Substitutions in a nanobody modelled against a bacterial bAvd-like domain

The nanobody covers a mostly helical surface of its target, a bacterial bAvd-like domain-containing protein. A strip of valine and leucine side chains runs along this surface, with a cluster of glutamates at one end and an aspartate at the other. All complexes described here are models, and all outcomes are computed rather than measured.

Target sequence: MAQAEHLPIYKASYDLCLYLEQVVQGFSRYHKYSLGADLRDGARRVLKLVVRANSRRDKAPVLLEIREEAEELKVVLRLCQDVKAFPNFNSFEHAIRQMTEIAKQNEGWLKSQRQDHGQSRRAMPEGPATPGVP

Starting nanobody, numbered sequentially along the chain: EVQLVESGGGLVQPGRSLTLSCAASGFTVSTHPMTWYRQAPGKQRELVAFIYRRITHYADSVKGRFTISRDNAKNSIYLQMNSLRPEDTALYYCAALPLGGSVLTGDADYWGQGTQVTVSS

In silico complex, binder last:
């Protein structure tokens, strides 16, 4: 299914995955296969959840899961910076900015999803079950 | 009314093992980054181990010897310390970090009182 690929959050998530593949290659051996693997896996989980959310009618549970994964990834990014796994501050700053943007888009998607579902349900007033051809 | 209570410290000979426990009340350990720190006399507090969800991390000085774990049912974290050395002598603290907080210093929302580990022959 190619429909997810048109979403801005899909592109942002995919770009973060590519970025972390490149940056983690520059991690020291102490970090590459531990914290580096955690970063790459976390970004991949976010991307997979974006695809899942696109395929679900009720997206809210998946979007809440994306929120949790984004929070976790920010924690791991901070840990990586604190232990100097990133080669320089700019590489950390870029990663945290990308993750923050994904989280922001996810919140917008969740808000839009709730408005659409709420609007659909509230558009059917408490009137007759068969509105008699409104 | 958040509390973190450490236990399991003591005096042991080099090469021996200890398990430290940290029981939490007033919050859920699985929802916070949890850490063990230690502070030897005259030294700055240093990170020993970190756990959050699927992720663990250890200071280089304890890698391979110490293991952090979490028991969600008991709302507790543990530090298994094997092959103890005199340089592991310190007051060990359990701490809970806010999400995005720095593990290095100063960002923990909650701290325990500490439990003393002394390694000497």
């Amino acid at each position: 299914m190619a429909q997810a690929e048109h979403l801005p959050i899909y592109k942002a998530s995919y770009d973060l995955c590519l970025y972390l593949e490149q940056v983690v290659q520059g991690f020291s051996r102490y970090h590459k296969y531990s914290l580096g693997a955690d970063l790459r896996d976390g970004a991949r989980r976010v991307l997979k959840l974006v695809v899942r959310a696109n395929s679900r009618r009720d997206k809210a549970p998946v979007l809440l899961e994306i929120r949790e994964e984004a929070e976790e990834l920010k924690v791991v990014l901070r840990l990586c910076q604190d232990v100097k796994a990133f080669p320089n501050f700019n590489s950390f700053e870029h990663a945290i900015r990308q993750m923050t943007e994904i989280a922001k888009q996810n919140e917008g998607w969740l808000k839009s999803q709730r408005q659409d579902h709420g609007q659909s349900r509230r558009a059917m007033p408490e009137g007759p079950a068969t509105p008699g051809v409104p | 009314e958040v509390q973190l209570v450490e236990s399991g410290g003591g005096l042991v000979q080099p090469g021996r093992s200890l398990t430290l426990s940290c029981a939490a009340s007033g919050f859920t350990v699985s929802t916070h980054p949890m850490t063990w720190y230690r502070q030897a006399p005259g030294k700055q507090r240093e990170l020993v181990a970190f756990i959050y969800r699927r992720i663990t991390h250890y200071a280089d000085s304890v890698k391979g010897r110490f293991t952090i774990s979490r028991d969600n049912a008991k709302n507790s974290i543990y530090l298994q310390m094997n092959s103890l050395r005199p340089e592991d002598t310190a007051l060990y603290y359990c701490a809970a970090l806010p999400l995005g907080g720095s593990v290095l210093t100063g960002d923990a929302d909650y701290w325990g009182q500490g439990t003393q580990v002394t390694v000497s022959s």

In the starting model, binder P33 in CDR1 and F50, Y52, I55 and H57 in CDR2 cover the strip, formed by target V75, V76, L79 and V83. Binder R53 and R54 face target E69 and E72, while CDR3 extends from target E71 to D82. Each mutant is made from, and compared with, the best design so far, called the incumbent.

(1) R54H+I55K+L104Y alters both CDR2 and CDR3. Binder R54 forms salt bridges with target E69 and E72 while lying near the like-charged target R45; binder I55 rests on target D38 and V76, and binder L104 on target D82. Predicted affinity falls sharply, and the starting design is kept. The mutant cannot be placed reliably. Lost salt bridges or a lysine beside the nonpolar strip could be responsible, but the effects are not separable.

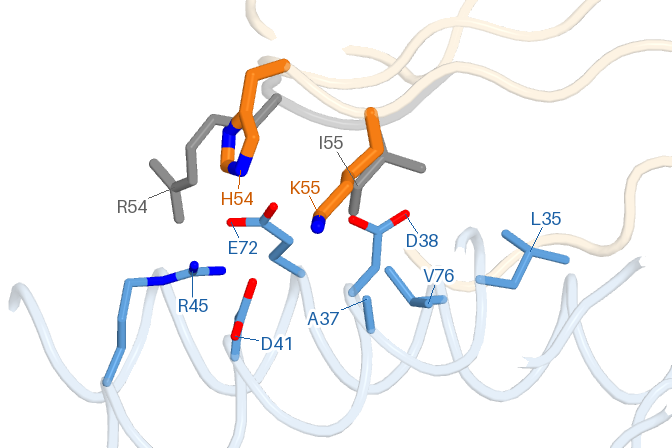
I55K and R54H, overlaid on the earlier pose near target D38, R45, E72 and V76, with old side chains gray, new ones orange and target residues blue. Throughout, dashed lines are the polar contacts of just the one model drawn; the text follows the consensus of the predictions, so the two can differ.

(2) R54E+S102M reverses the charge facing target E69 and E72 and removes the CDR3 serine that hydrogen bonds to target D82. The pair is computed to be strongly unfavorable and is discarded. No dependable binding geometry emerges. A glutamate might suit target R45, but repulsion from the acidic cluster plausibly outweighs that attraction, and losing the hydroxyl may add to the cost.

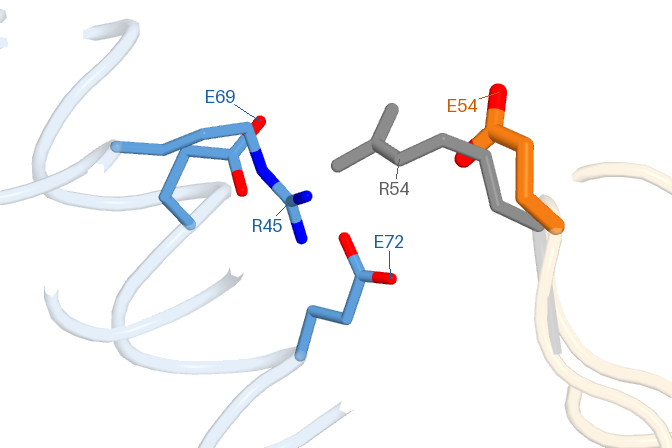
R54E, superimposed on the earlier pose beside target R45, E69 and E72.

(3) I55T+T105R replaces the isoleucine touching target D38 and V76, along with a CDR3 threonine that has no persistent target contact. Predicted affinity rises, and this mutant becomes the incumbent. Binder T55 still touches target V76, R105 finds no steady partner, and binder R54 gains a backbone hydrogen bond to target E72. Binder F50 loses contact with target V75, and binder R53 its hydrogen bond to the target E68 backbone. A smaller, polar residue may suit the strip's acidic border, or the added positive charge may help from a distance.

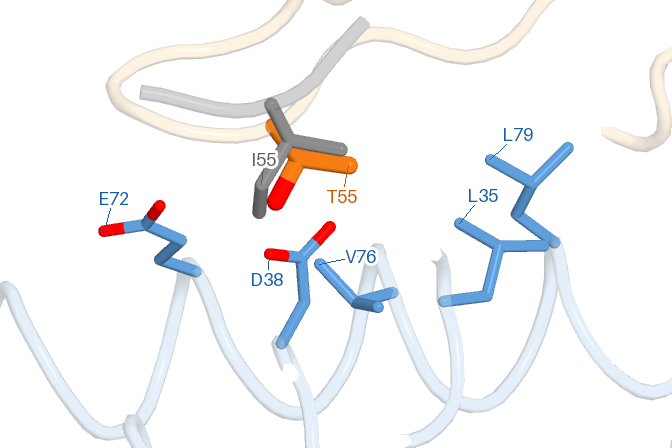
I55T among target L35, D38, E72, V76 and L79.

(4) R54Q+S102T neutralizes the arginine paired with target E69 and E72 and adds a methyl group to the serine bonded to target D82. Predicted affinity is much lower, so the incumbent stands. The mutant's placement is uncertain. Glutamine can hydrogen bond but cannot form a salt bridge, which suggests that charge matters here, although the branched threonine could also disturb CDR3.

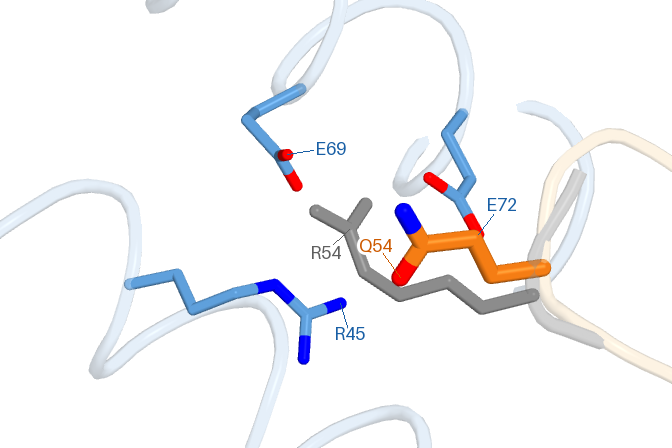
R54Q, overlaid on the earlier pose with target R45, E69 and E72.

(5) T55M+L99I+G100E changes the threonine on target V76, the CDR3 leucine on target E71 and V75, and a glycine that grazes target R78. The combination is predicted to be highly deleterious and is dropped. Without a trustworthy pose, the cause is conjectural: methionine may be too long, or glutamate may restrict the loop while bringing negative charge to an already acidic surface.

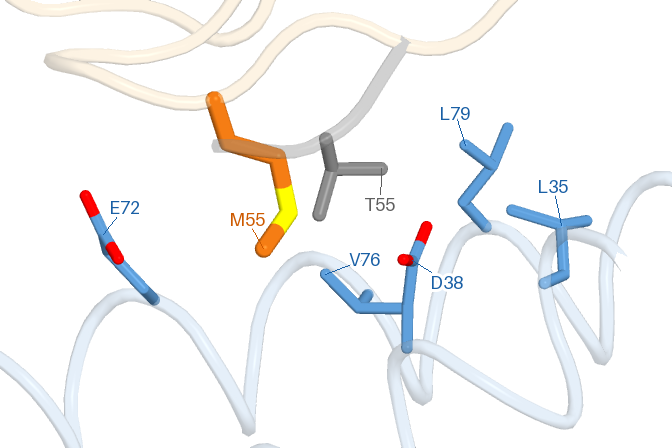
T55M with target L35, D38, E72, V76 and L79.

(6) R54I+A59M+L104F replaces the arginine bridging target E69 and E72, a CDR2 alanine without lasting contacts, and the leucine against target D82. Predicted affinity falls, and none of the three is retained. The nanobody adopts a different pose, with its I54 on target E101 and its F104 on target H6. The shift is consistent with R54 helping to anchor the original orientation, though that substitution is not tested alone.

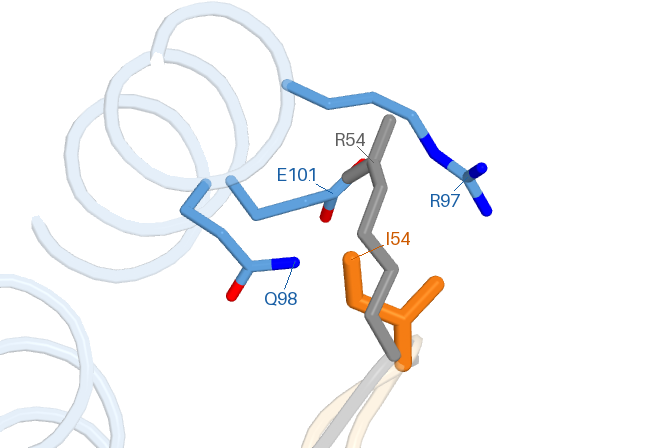
R54I near target R97, Q98 and E101, with the earlier binder laid onto the mutant's pose.

(7) R53N changes only the CDR2 arginine that lies against target E72 and forms a salt bridge with it. Predicted affinity falls steeply, leaving the incumbent in place. The model settles on no reliable arrangement. Here the loss belongs to a single substitution, probably because asparagine has neither the reach nor the charge to engage the glutamates as arginine does.

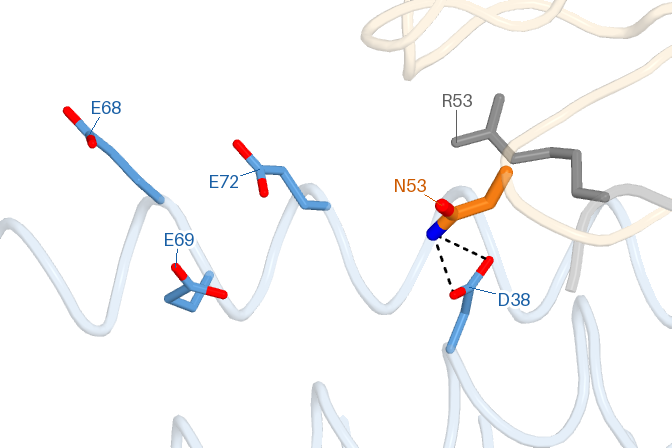
R53N with target D38, E68, E69 and E72.

(8) R53K+S102E exchanges that same partner of target E72 for lysine, and the serine bonded to target D82 for glutamate. This mutant is computed to be very unfavorable and is set aside. Binder K53 touches target E72 and hydrogen bonds to the target E68 backbone, but makes no salt bridge. Binder E102 only brushes target D82, against which binder V103 no longer packs. Lysine may be an inadequate replacement, or the facing carboxylates may push CDR3 away.

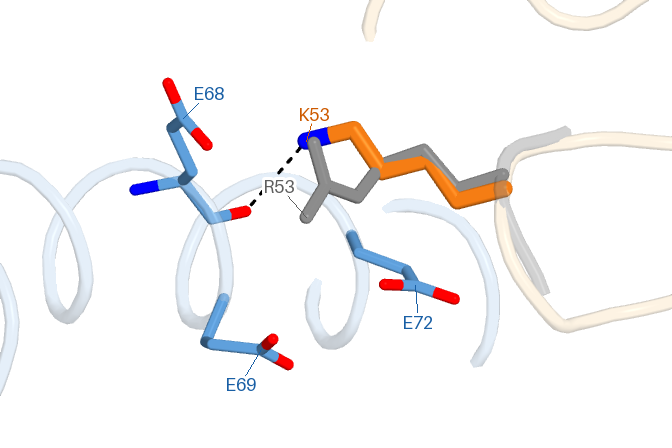
R53K beside target E68, E69 and E72.

(9) Y52L+V103H+L104H replaces the CDR2 tyrosine lying on target E72 and V75, the valine touching target L79 and D82, and the leucine on target D82. The valine also makes a backbone hydrogen bond to that aspartate. Predicted affinity is far lower, and the mutant is rejected. Its contacts cannot be assigned with confidence. Leucine may cover the helix less well than a ring, and histidines may fit poorly where aliphatic side chains sat.

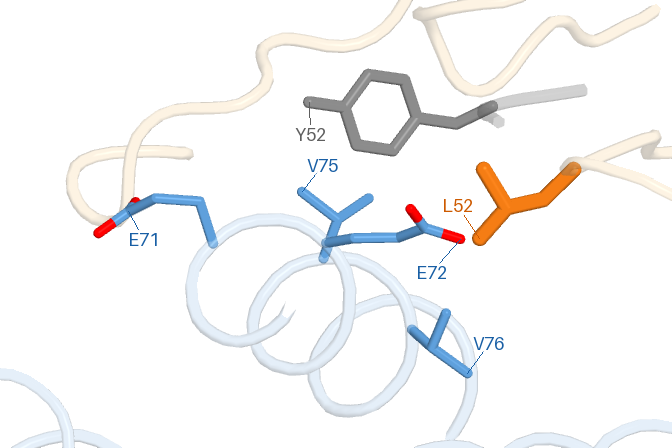
Y52L with target E71, E72, V75 and V76.

(10) Y52F+H57Y+L99R alters the tyrosine on target E72 and V75, the CDR2 histidine on target L35, L79 and V83, and the leucine on target E71 and V75. The set is predicted to be beneficial, and all three are carried forward. Binder F52 keeps the tyrosine's contacts and adds target V76 and L79. Binder Y57 touches target V83 and reaches the target loop residues Y30 and H31, while binder R99 forms salt bridges with target E68 and E72 and still rests on V75. Broader aromatic packing and better charge pairing are both plausible contributors.

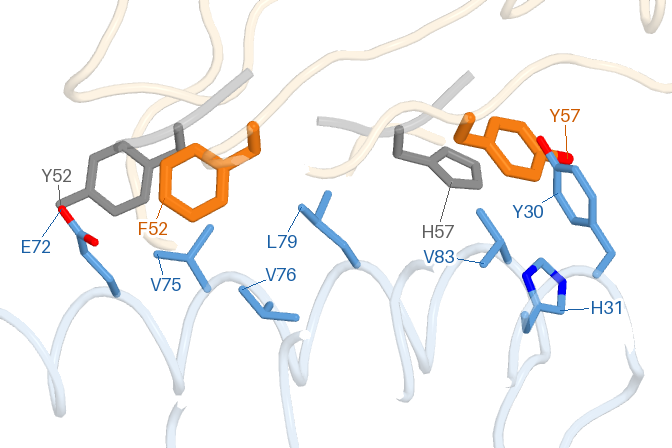
H57Y and Y52F with target Y30, H31, E72, V75, V76, L79 and V83.

(11) L104V shortens the CDR3 side chain that leans on target D82. Predicted affinity is higher, making this the new incumbent. Valine preserves the contact, and binder framework residue D60 gains a backbone hydrogen bond to target Y30. The local contacts do not explain the gain; the smaller residue may let the nanobody settle slightly differently.

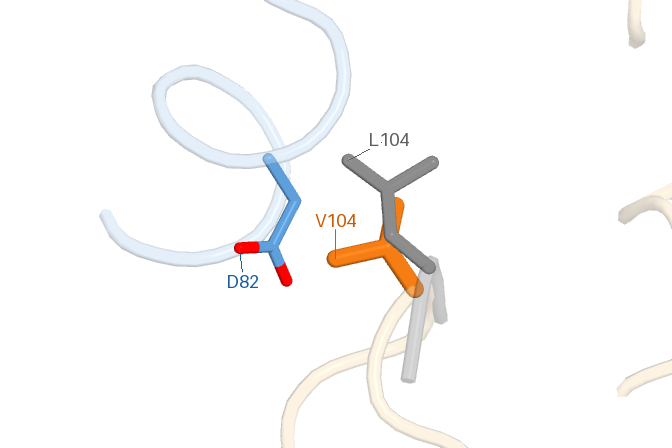
L104V next to target D82.

(12) Y58L replaces a CDR2 tyrosine that makes a backbone hydrogen bond to target Y30. The substitution is predicted to be about neutral and is not adopted. Leucine maintains the bond, although binder Y57 loses its contact with target Y30. The tolerance probably reflects an interaction that does not need the side chain.

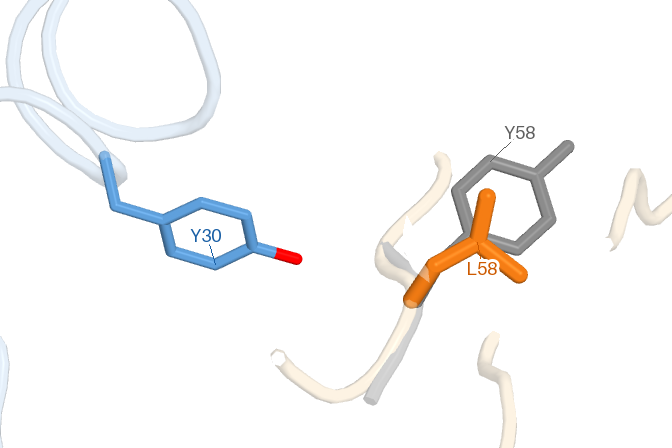
Y58L next to target Y30.

(13) F52G+V104T removes the ring covering target E72 and V75 and introduces a hydroxyl where valine touches target D82. Predicted affinity falls greatly, and the incumbent remains. Binder T104 gains hydrogen bonds to target D82, but binder G52 scarcely reaches target E72, and binder R53 and R54 both lose their salt bridges to that glutamate. The ring likely supports the neighboring arginines as well as covering the helix, a role that new contacts elsewhere do not appear to replace.

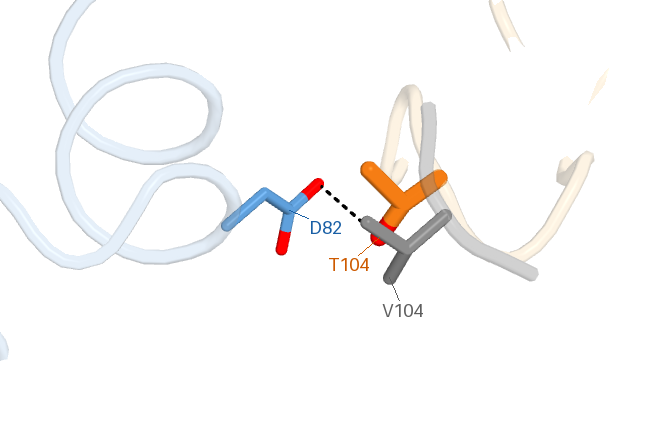
V104T beside target D82.

(14) T31S+Y57F+P98K removes the hydroxyl from the tyrosine touching target Y30, H31, L35, L79 and V83, and changes a CDR1 and a CDR3 residue that lack stable contacts. The mutant is computed to be unfavorable and is not kept. Binder F57 retains all those partners except target Y30, which also loses its hydrogen bond with binder D60. Binder V103 stops packing against target D82, although CDR2 gains contacts along the helix. The hydroxyl may help hold the target loop, but replacing the proline could equally loosen CDR3.

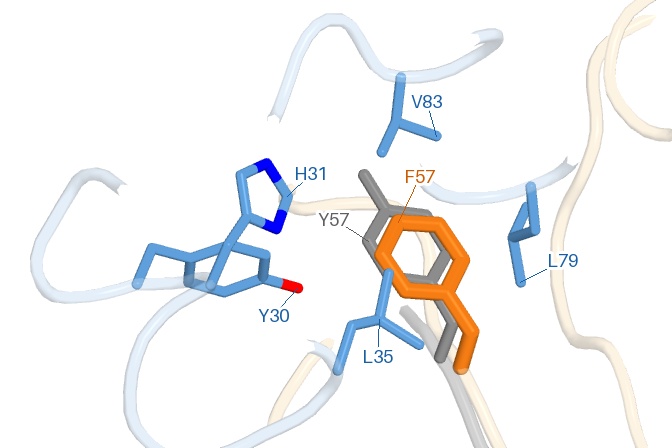
Y57F among target Y30, H31, L35, L79 and V83.

(15) G100I adds a branched side chain where CDR3 only skims target R78. Predicted affinity is essentially unchanged, so glycine stays. Isoleucine lies against target R78 and other contacts appear, but binder P33 and V103 lose their packing against target V75 and D82, respectively. The position seems to accept nonpolar bulk, with gains and losses roughly cancelling.

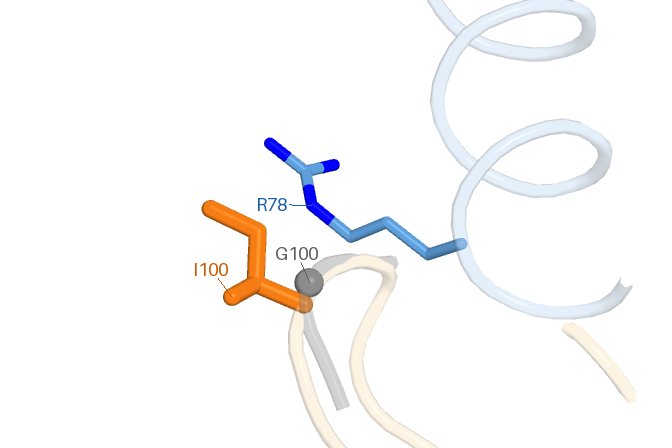
G100I beside target R78.

The best design overall is mutant 11, which carries Y52F+I55T+H57Y+L99R+L104V+T105R. Its interface is modelled with confidence, and its predicted affinity is far higher than that of the starting nanobody.

Final sequence: EVQLVESGGGLVQPGRSLTLSCAASGFTVSTHPMTWYRQAPGKQRELVAFIFRRTTYYADSVKGRFTISRDNAKNSIYLQMNSLRPEDTALYYCAALPRGGSVVRGDADYWGQGTQVTVSS

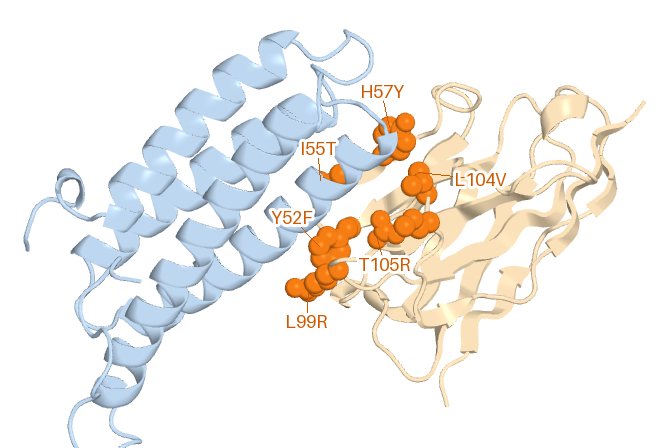
The final complex, with the target pale blue, the binder pale orange and side chains that differ from the start as orange spheres.

Against this target, the predictions favor aromatic packing flanked by positive charge. Binder arginines at 53, 54 and 99 engage the cluster of target E68, E69 and E72. The evidence is most direct at 53, although every mutant lacking R54 also has lower predicted affinity. Binder F52 covers target V75, and binder Y57 spans the strip and the loop at target Y30. The favored design has a small polar threonine at 55 and meets target D82 with compact residues: S102, V103 and V104, the last predicted to outperform leucine on its own. Binder positions 58 and 100 tolerate leucine and isoleucine, respectively. With the caution that most were tested in combination, the changes to avoid are removing the CDR2 arginines, losing the ring at 52 and adding carboxylates that face this acidic surface.